A glutamate on a helix, next to a phenylalanine and a short reach from a pair of strands, was the most distinctive residue of this site. The target was the UPF0102 protein CSA52_01955 from Pseudomonadota, possibly a single domain of it, and the binder was a 123-residue nanobody. All structures and outcomes here were computed, so the effects on binding, however believable, are predictions that were never measured.

Target sequence: MRRKGQEAEGIAESFLIEAGLSPIKRNYYCKCGEIDLIMSDKESLVFVEVRFRNNTDHGTPLESITSSKQRKIIRAAKNYLTRYHLWDRQCRIDAIGIDKKKDGSLHFDWQKNAICE

Starting nanobody: QVQLQESGGGLVQAGGSLRLSCAASERLSNIFIMGWFRQAPGREREFLAQILIGSGYTYYAESVKDRTTISRDNAKNTVYLEMNNLNADDTGIYFCAAVRRGDSINLRPFAYWGQGTQVTVSS

The two are predicted to dock like this:
């Protein structure tokens, strides 16, 4: 559901801003894939995959992302770097899980450099 | 160690409002997230609201979001909960809780808890 996905991305963005990152772009699309959030961490570009999870999910955010999805994210990140001439920038791909616990509170599981080539 | 002290509880008439305060022993800039919870007798503790201290981003439990406000005052090291249109089901002990900056947020979201303040809603 696009509306549910937009809410999760907004929550993740707010958490990442609180953690010191600066927003660049939401929902970058290309033929080869998509990126939920693009942020900056000082000099580094940070591409973020957002996963909204219920309290029955197990494992890390990365473990919930298939190898095929990881490749699409990598391709989309490369497409962004090419399109905007940013190949010389440091970058990384993070995953962030947002867990809604039984009591209704939100918990965050942020894995830096979760997806690598 | 963050110490939290709730105040502002007491007896409230149905249809009225509550305003609770949670004073922290440290500057709010040392706190990442503050939350409010409540517990009625014989029931499990229930989440009400949370706030990311730096950004001010707020998140509310669905059951109370249309009548509840969480806010903070950094100068006073205090976080507030306002709830309007109270009814008997709102009776319980209200707790504030915190996640301190620098703690492992991924493992234990709320490690510090106040003693709680009783709110009783009369009809």
């Amino acid at each position: 559901m696009r509306r549910k996905g937009q809410e999760a991305e907004g929550i993740a963005e707010s958490f990442l801003i609180e953690a010191g990152l600066s927003p660049i772009k939401r929902n970058y699309y290309c033929k080869c894939g998509e990126i939920d959030l693009i942020m900056s961490d000082k000099e580094s570009l940070v591409f973020v995959e957002v996963r909204f999870r219920n309290n029955t999910d197990h494992g890390t955010p990365l473990e919930s992302i298939t190898s095929s999805k990881q490749r699409k994210i990598i391709r989309a990140a490369k497409n962004y770097l090419t399109r905007y001439h940013l190949w010389d920038r440091q970058c990384r791909i993070d995953a962030i899980g947002i867990d809604k616990k039984k009591d209704g509170s939100l918990h965050f599981d942020w894995q830096k450099n979760a997806i690598c080539e | 160690q963050v110490q939290l002290q709730e105040s502002g509880g007491g007896l409230v008439q149905a249809g009225g409002s509550l305003r609770l305060s949670c004073a922290a022993s440290e500057r709010l800039s040392n706190i990442f997230i503050m939350g409010w919870f409540r517990q009625a007798p014989g029931r499990e503790r229930e989440f009400l609201a949370q706030i990311l201290i730096g950004s001010g981003y707020t998140y509310y439990a669905e059951s109370v979001k249309d009548r509840t406000t969480i806010s903070r005052d950094n100068a006073k090291n205090t976080v507030y909960l306002e709830m309007n249109n109270l009814n008997a089901d709102d009776t319980g002990i209200y707790f504030c809780a915190a996640v301190r900056r620098g703690d492992s947020i991924n493992l234990r979201p709320f490690a510090y808890w106040g003693q709680g303040t009783q709110v009783t809603v009369s009809s």

Numbering runs sequentially along each chain, without an antibody scheme. That glutamate was target E18, and in the starting model the nanobody surrounded it: F32 of CDR1 and L52 of CDR2 lay against it, G54 and S55 hydrogen-bonded to it, and R101 of CDR3 formed a salt bridge. Binder F47, Q50, Y59 and P109 met the target's D103 loop and the following strand. A script chose the mutations, and each step was compared with the incumbent, the best design up to that point.

The first step was I33L, at a CDR1 position with no steady target contact. It was predicted to improve binding greatly and became the incumbent. Leucine made no steady contact either. Elsewhere, binder Y59 gained packing on target I11, while binder Q50 lost its hydrogen bond to the backbone of target L106. Moving the side chain's branch point may have settled the neighbouring loops differently, but the contacts did not explain so large a gain.

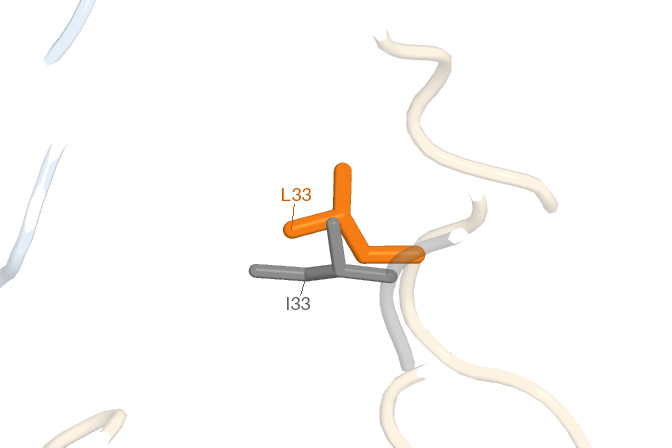
I33L, with the old side chain in gray and the new in orange; target residues, blue in these close-ups, were too distant to be drawn here. Here and below, any dashes link polar atoms that lie close in one sampled model; the text goes by what most predictions agree on, which may be fewer bonds.

Next came R101K in CDR3, where arginine made a salt bridge with target E18 and a hydrogen bond to its backbone. Predicted binding was severely impaired, and the variant could not be placed reliably on the target. Lysine kept the positive charge, so charge alone was apparently insufficient. Arginine's broad guanidinium group offers several hydrogen-bond donors, which probably let it engage side chain and backbone together.

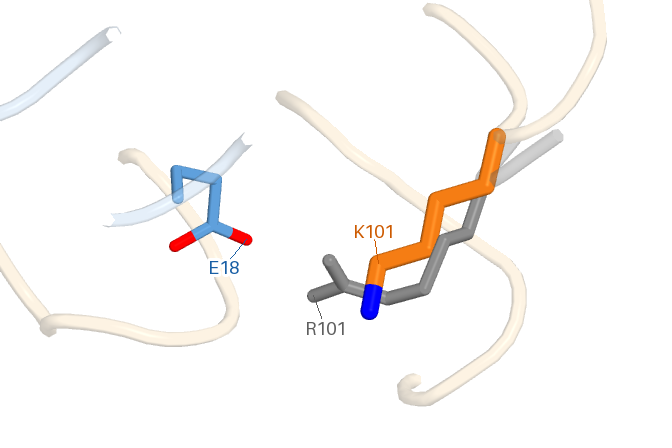
R101K beside target E18.

L52Q changed a CDR2 leucine that rested against target S14 and E18. This was predicted to impair binding heavily, and no trustworthy complex emerged. Glutamine is similar in size but ends in a polar amide, which may have been costly to bury against the helix without a hydrogen-bond partner.

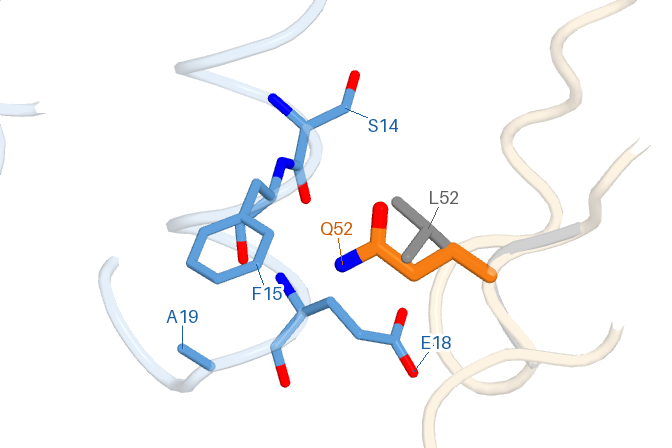
L52Q laid onto the earlier design's pose, with target S14, F15, E18 and A19.

R101Y returned to the arginine that held both the carboxylate and the backbone of target E18. The model predicted a large impairment of binding and left the nanobody's position uncertain. Tyrosine can donate a hydrogen bond, but its neutral ring cannot form a salt bridge. As with lysine, the likely problem was that it supplied only part of what arginine did.

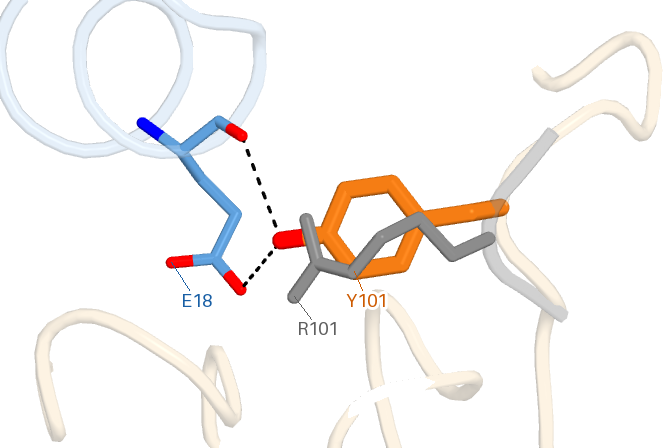
R101Y beside target E18.

Y59F removed the hydroxyl from a CDR2 tyrosine that lay against target I11 and L106. The step was predicted to impair binding sharply, with no dependable binding geometry. Phenylalanine should suit such nonpolar neighbours, and the tyrosine had shown no steady hydrogen bond to the target, so the contacts left this result unexplained.

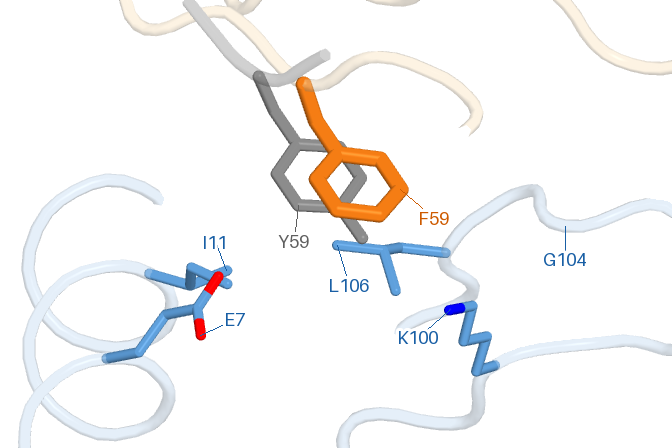
Y59F among target E7, I11, K100, G104 and L106.

L52S put a small polar residue in place of the leucine covering target S14 and E18. A steep loss of binding was predicted, and the complex was again poorly defined. Serine would leave much of the leucine's space empty. Taken with glutamine, it suggested that this position needed a substantial nonpolar surface.

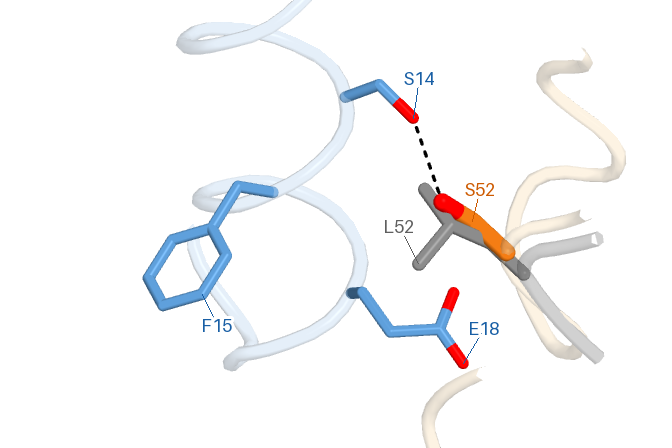
L52S facing target S14, F15 and E18.

I53M/R101D/L107M altered three binder residues together. I53 in CDR2 only grazed target E18, R101 was its salt-bridge partner, and L107 in CDR3 shared a backbone-to-backbone hydrogen bond with target F108. The combination was predicted to impair binding drastically and gave no credible arrangement. Aspartate would set a negative charge beside E18, making R101D the natural suspect, although the effects of the methionines could not be separated from it.

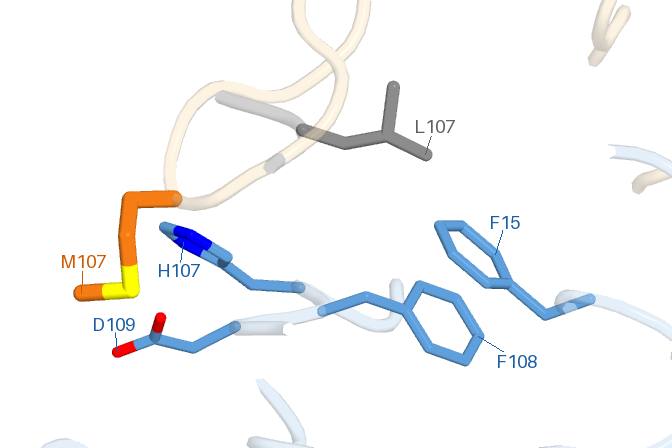
L107M from the triple variant, laid onto the earlier design's pose, with target F15, H107, F108 and D109.

F32R replaced the CDR1 ring that sat over target F15, E18 and A19. Binding was predicted to be badly impaired, and the model could not settle on a placement. An arginine near E18 might look attractive, but F15 and A19 are nonpolar and R101 already paired with the glutamate. A flexible, charged chain was probably a poor cover for this patch.

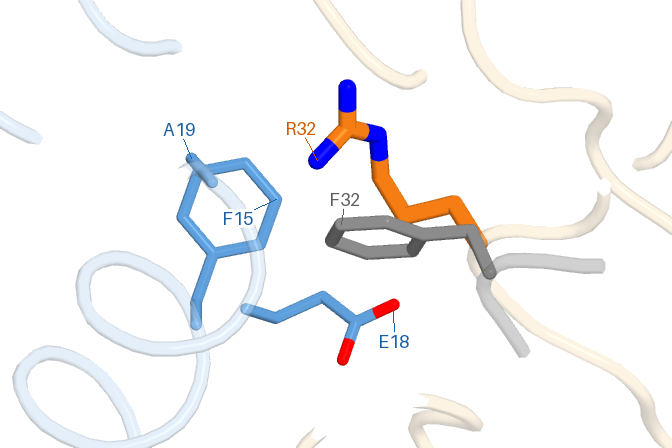
F32R next to target F15, E18 and A19.

N106H concerned a CDR3 asparagine that touched target D109 and W110 and hydrogen-bonded to the W110 backbone. This mutation was predicted to impair binding, and the I33L design stayed the incumbent. Histidine still leaned on W110, but the hydrogen bond and the D109 contact were gone. The compact amide presumably reached the strand's backbone in a way the larger ring could not.

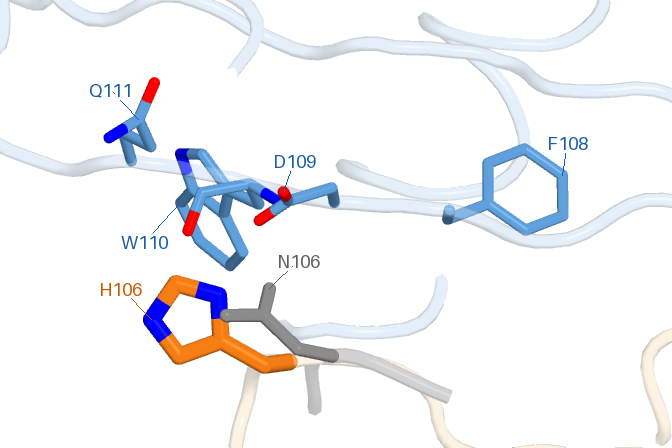
N106H along target F108, D109, W110 and Q111.

I53N/Y57S/Y59N made three CDR2 positions more polar. Before the change, I53 brushed target E18, Y57 rested on S14, and Y59 covered I11 and L106. The prediction was a major impairment of binding, with no convincing complex. Removing so much hydrophobic surface at once plausibly undermined the loop's fit, but no single mutation could be blamed.

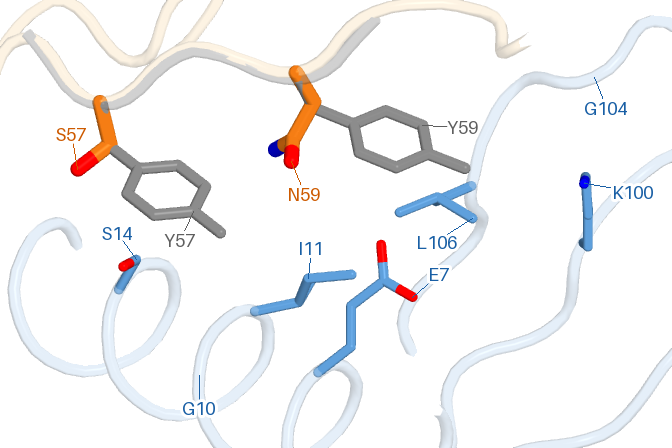
Y59N and Y57S laid onto the earlier design's pose, with target residues including I11, S14 and L106.

L52E introduced an acid where leucine met target S14 and E18. It was predicted to impair binding severely, and the nanobody's orientation became unreliable. Glutamate shared the polarity of the earlier replacements here and probably added repulsion from E18.

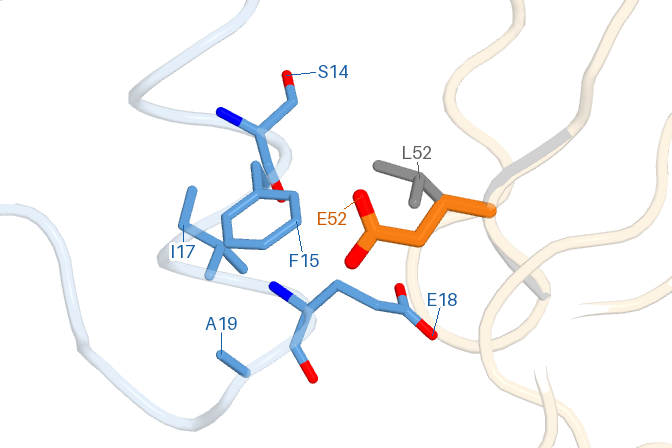
L52E laid onto the earlier design's pose, near target S14, F15, I17, E18 and A19.

I105V trimmed one carbon from a CDR3 isoleucine that touched target F15 and W110. Predicted binding was essentially unchanged, and the mutation was not kept. Valine lost the F15 contact and only skimmed W110, which suggested that the extra packing from isoleucine contributed little.

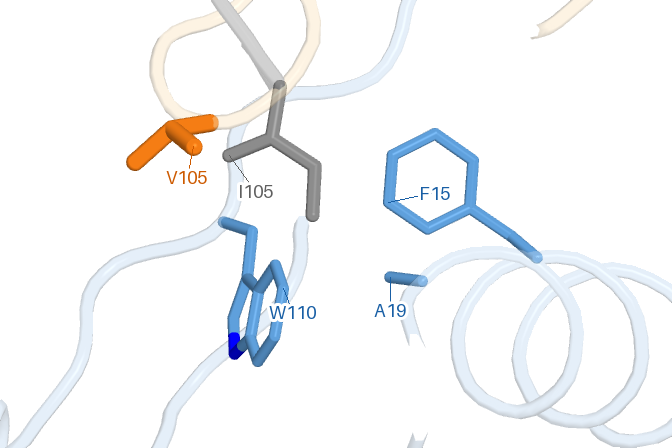
I105V with target F15, A19 and W110.

F32N swapped the ring over target F15, E18 and A19 for a short amide. The computed result was strongly impaired binding, without a well-defined complex. Both a long charged residue and a small neutral polar one had now fared poorly here, so the likeliest common cause was loss of the broad hydrophobic face.

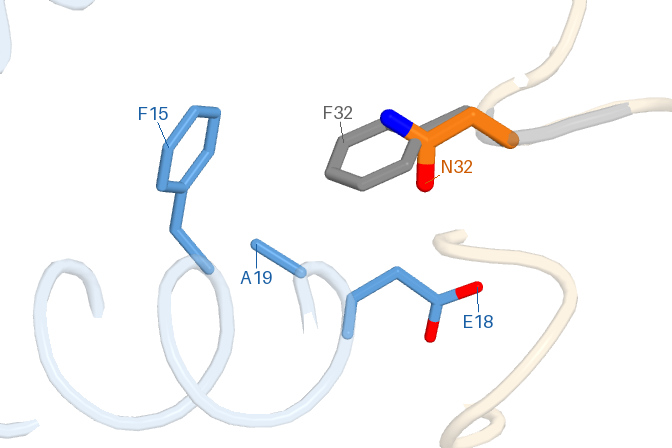
F32N laid onto the earlier design's pose, facing target F15, E18 and A19.

In L52D/S55D/L107P, the original leucine at 52 lay on target S14 and E18, S55 hydrogen-bonded to E18 through backbone and side chain, and L107 paired with the backbone of target F108. This step was predicted to impair binding greatly and produced no reliable placement. Two new carboxylates would crowd E18, and proline lacks the backbone NH often used in strand pairing. Any of these might have been responsible.

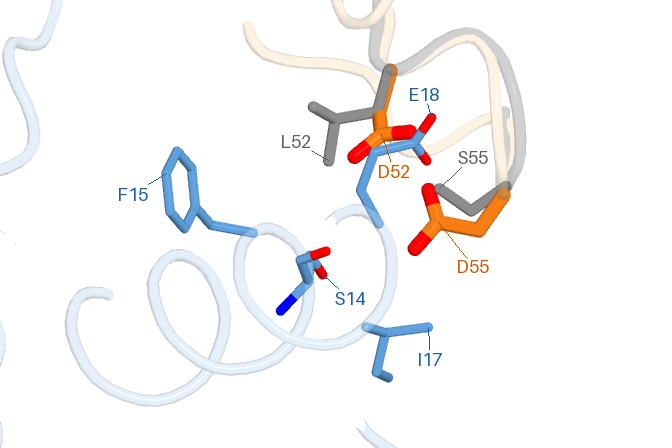
L52D and S55D laid onto the earlier design's pose, with target S14, F15, I17 and E18.

L52Y/G54N/Y59I also changed CDR2, where L52 contacted target S14 and E18, G54 gave E18 a backbone hydrogen bond, and Y59 contacted I11 and L106. The trio was predicted to improve binding and joined I33L in the new incumbent. Y52 reached target F15 as well as S14 and E18. N54 kept the backbone bond and added packing on E18, whereas I59 made only slight contact with I11 and L106. Binder I53 also gained a backbone hydrogen bond to E18, and framework F37 came against target D103. Fuller coverage of the helix was a plausible explanation, though the credit belonged to the set as a whole.

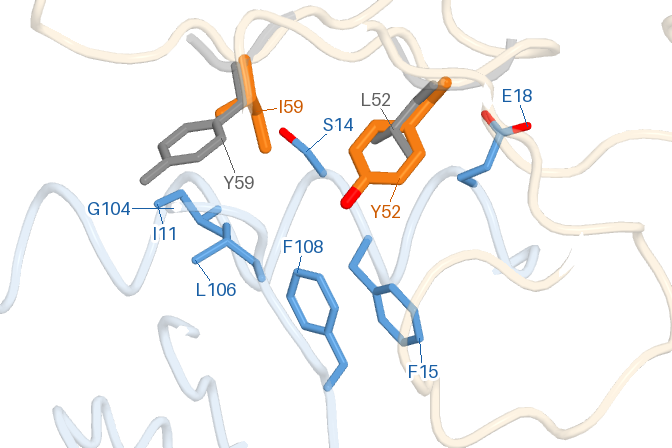
L52Y and Y59I with target residues including I11, S14, F15, E18 and L106.

Y57F took the hydroxyl off the CDR2 tyrosine lying on target S14. The model predicted about the same binding, so the incumbent kept its tyrosine. Phenylalanine maintained the S14 contact and added one with target I17. The hydroxyl therefore seemed dispensable, and the added contact brought no evident benefit.

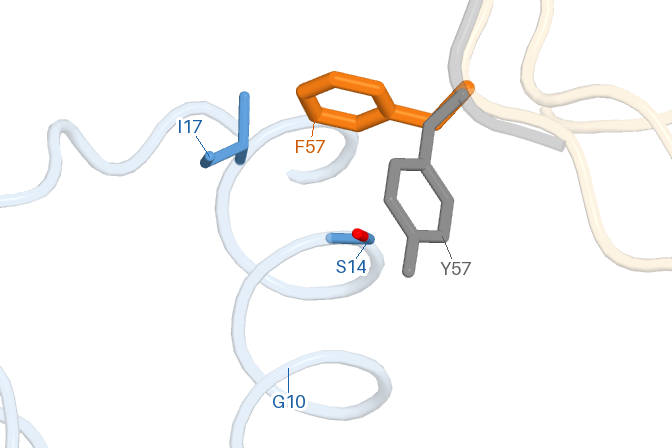
Y57F beside target G10, S14 and I17.

Y52F removed the hydroxyl from the recently introduced tyrosine, which touched target S14, F15 and E18. It was predicted to improve binding and became the incumbent. Phenylalanine retained those contacts and reached target F108 too. Binder I59 now packed on target L106, while F37 lost its contact with D103. A wholly nonpolar ring probably sat more comfortably beside the target's phenylalanines, consistent with the poor results for glutamine, serine and glutamate here.

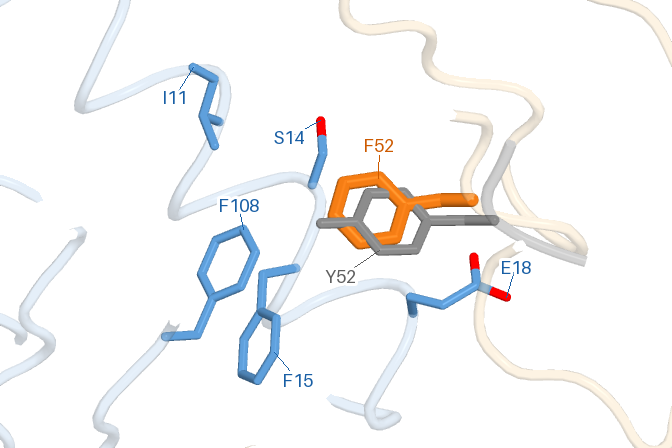
Y52F with target I11, S14, F15, E18 and F108.

The best design overall thus carried I33L/L52F/G54N/Y59I. It was predicted to bind far better than the starting nanobody, and its interface was modelled with confidence.

Final nanobody: QVQLQESGGGLVQAGGSLRLSCAASERLSNIFLMGWFRQAPGREREFLAQIFINSGYTIYAESVKDRTTISRDNAKNTVYLEMNNLNADDTGIYFCAAVRRGDSINLRPFAYWGQGTQVTVSS

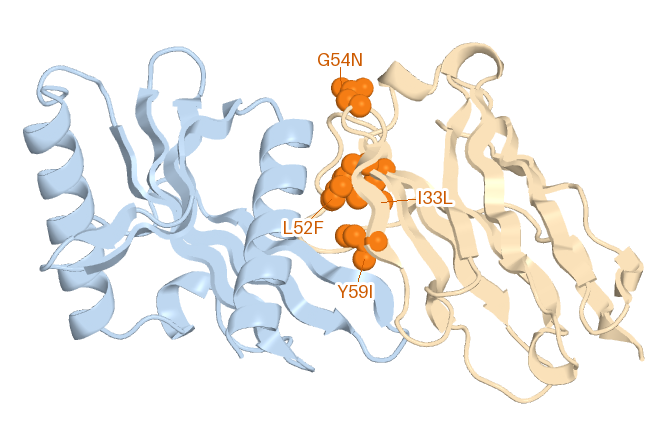
The final complex, with the target in pale blue, the binder in pale orange and the side chains that differ from the start as orange spheres.

For this target, the predictions favored surrounding E18 with hydrogen-bond donors while covering the adjacent helix with hydrophobic rings. On the binder, that meant arginine at 101, the backbone of residues 53 to 55 directed at E18, and phenylalanines at 32 and 52, the latter extending to target F108. Leucine was preferred to isoleucine at 33 despite having no steady contact. Along the target's loop and strands, the final model used binder R45 and F47 at D103, the backbone of L107 at H107, and N106 at the backbone of W110, where asparagine outperformed histidine.

The predictions were tolerant of valine at 105 and phenylalanine at 57. Position 59 was less clear, since isoleucine was accepted within a combination while phenylalanine alone fared badly. They argued against polar or charged replacements at 32 and 52, against new acids near target E18, and against replacing R101, even with lysine.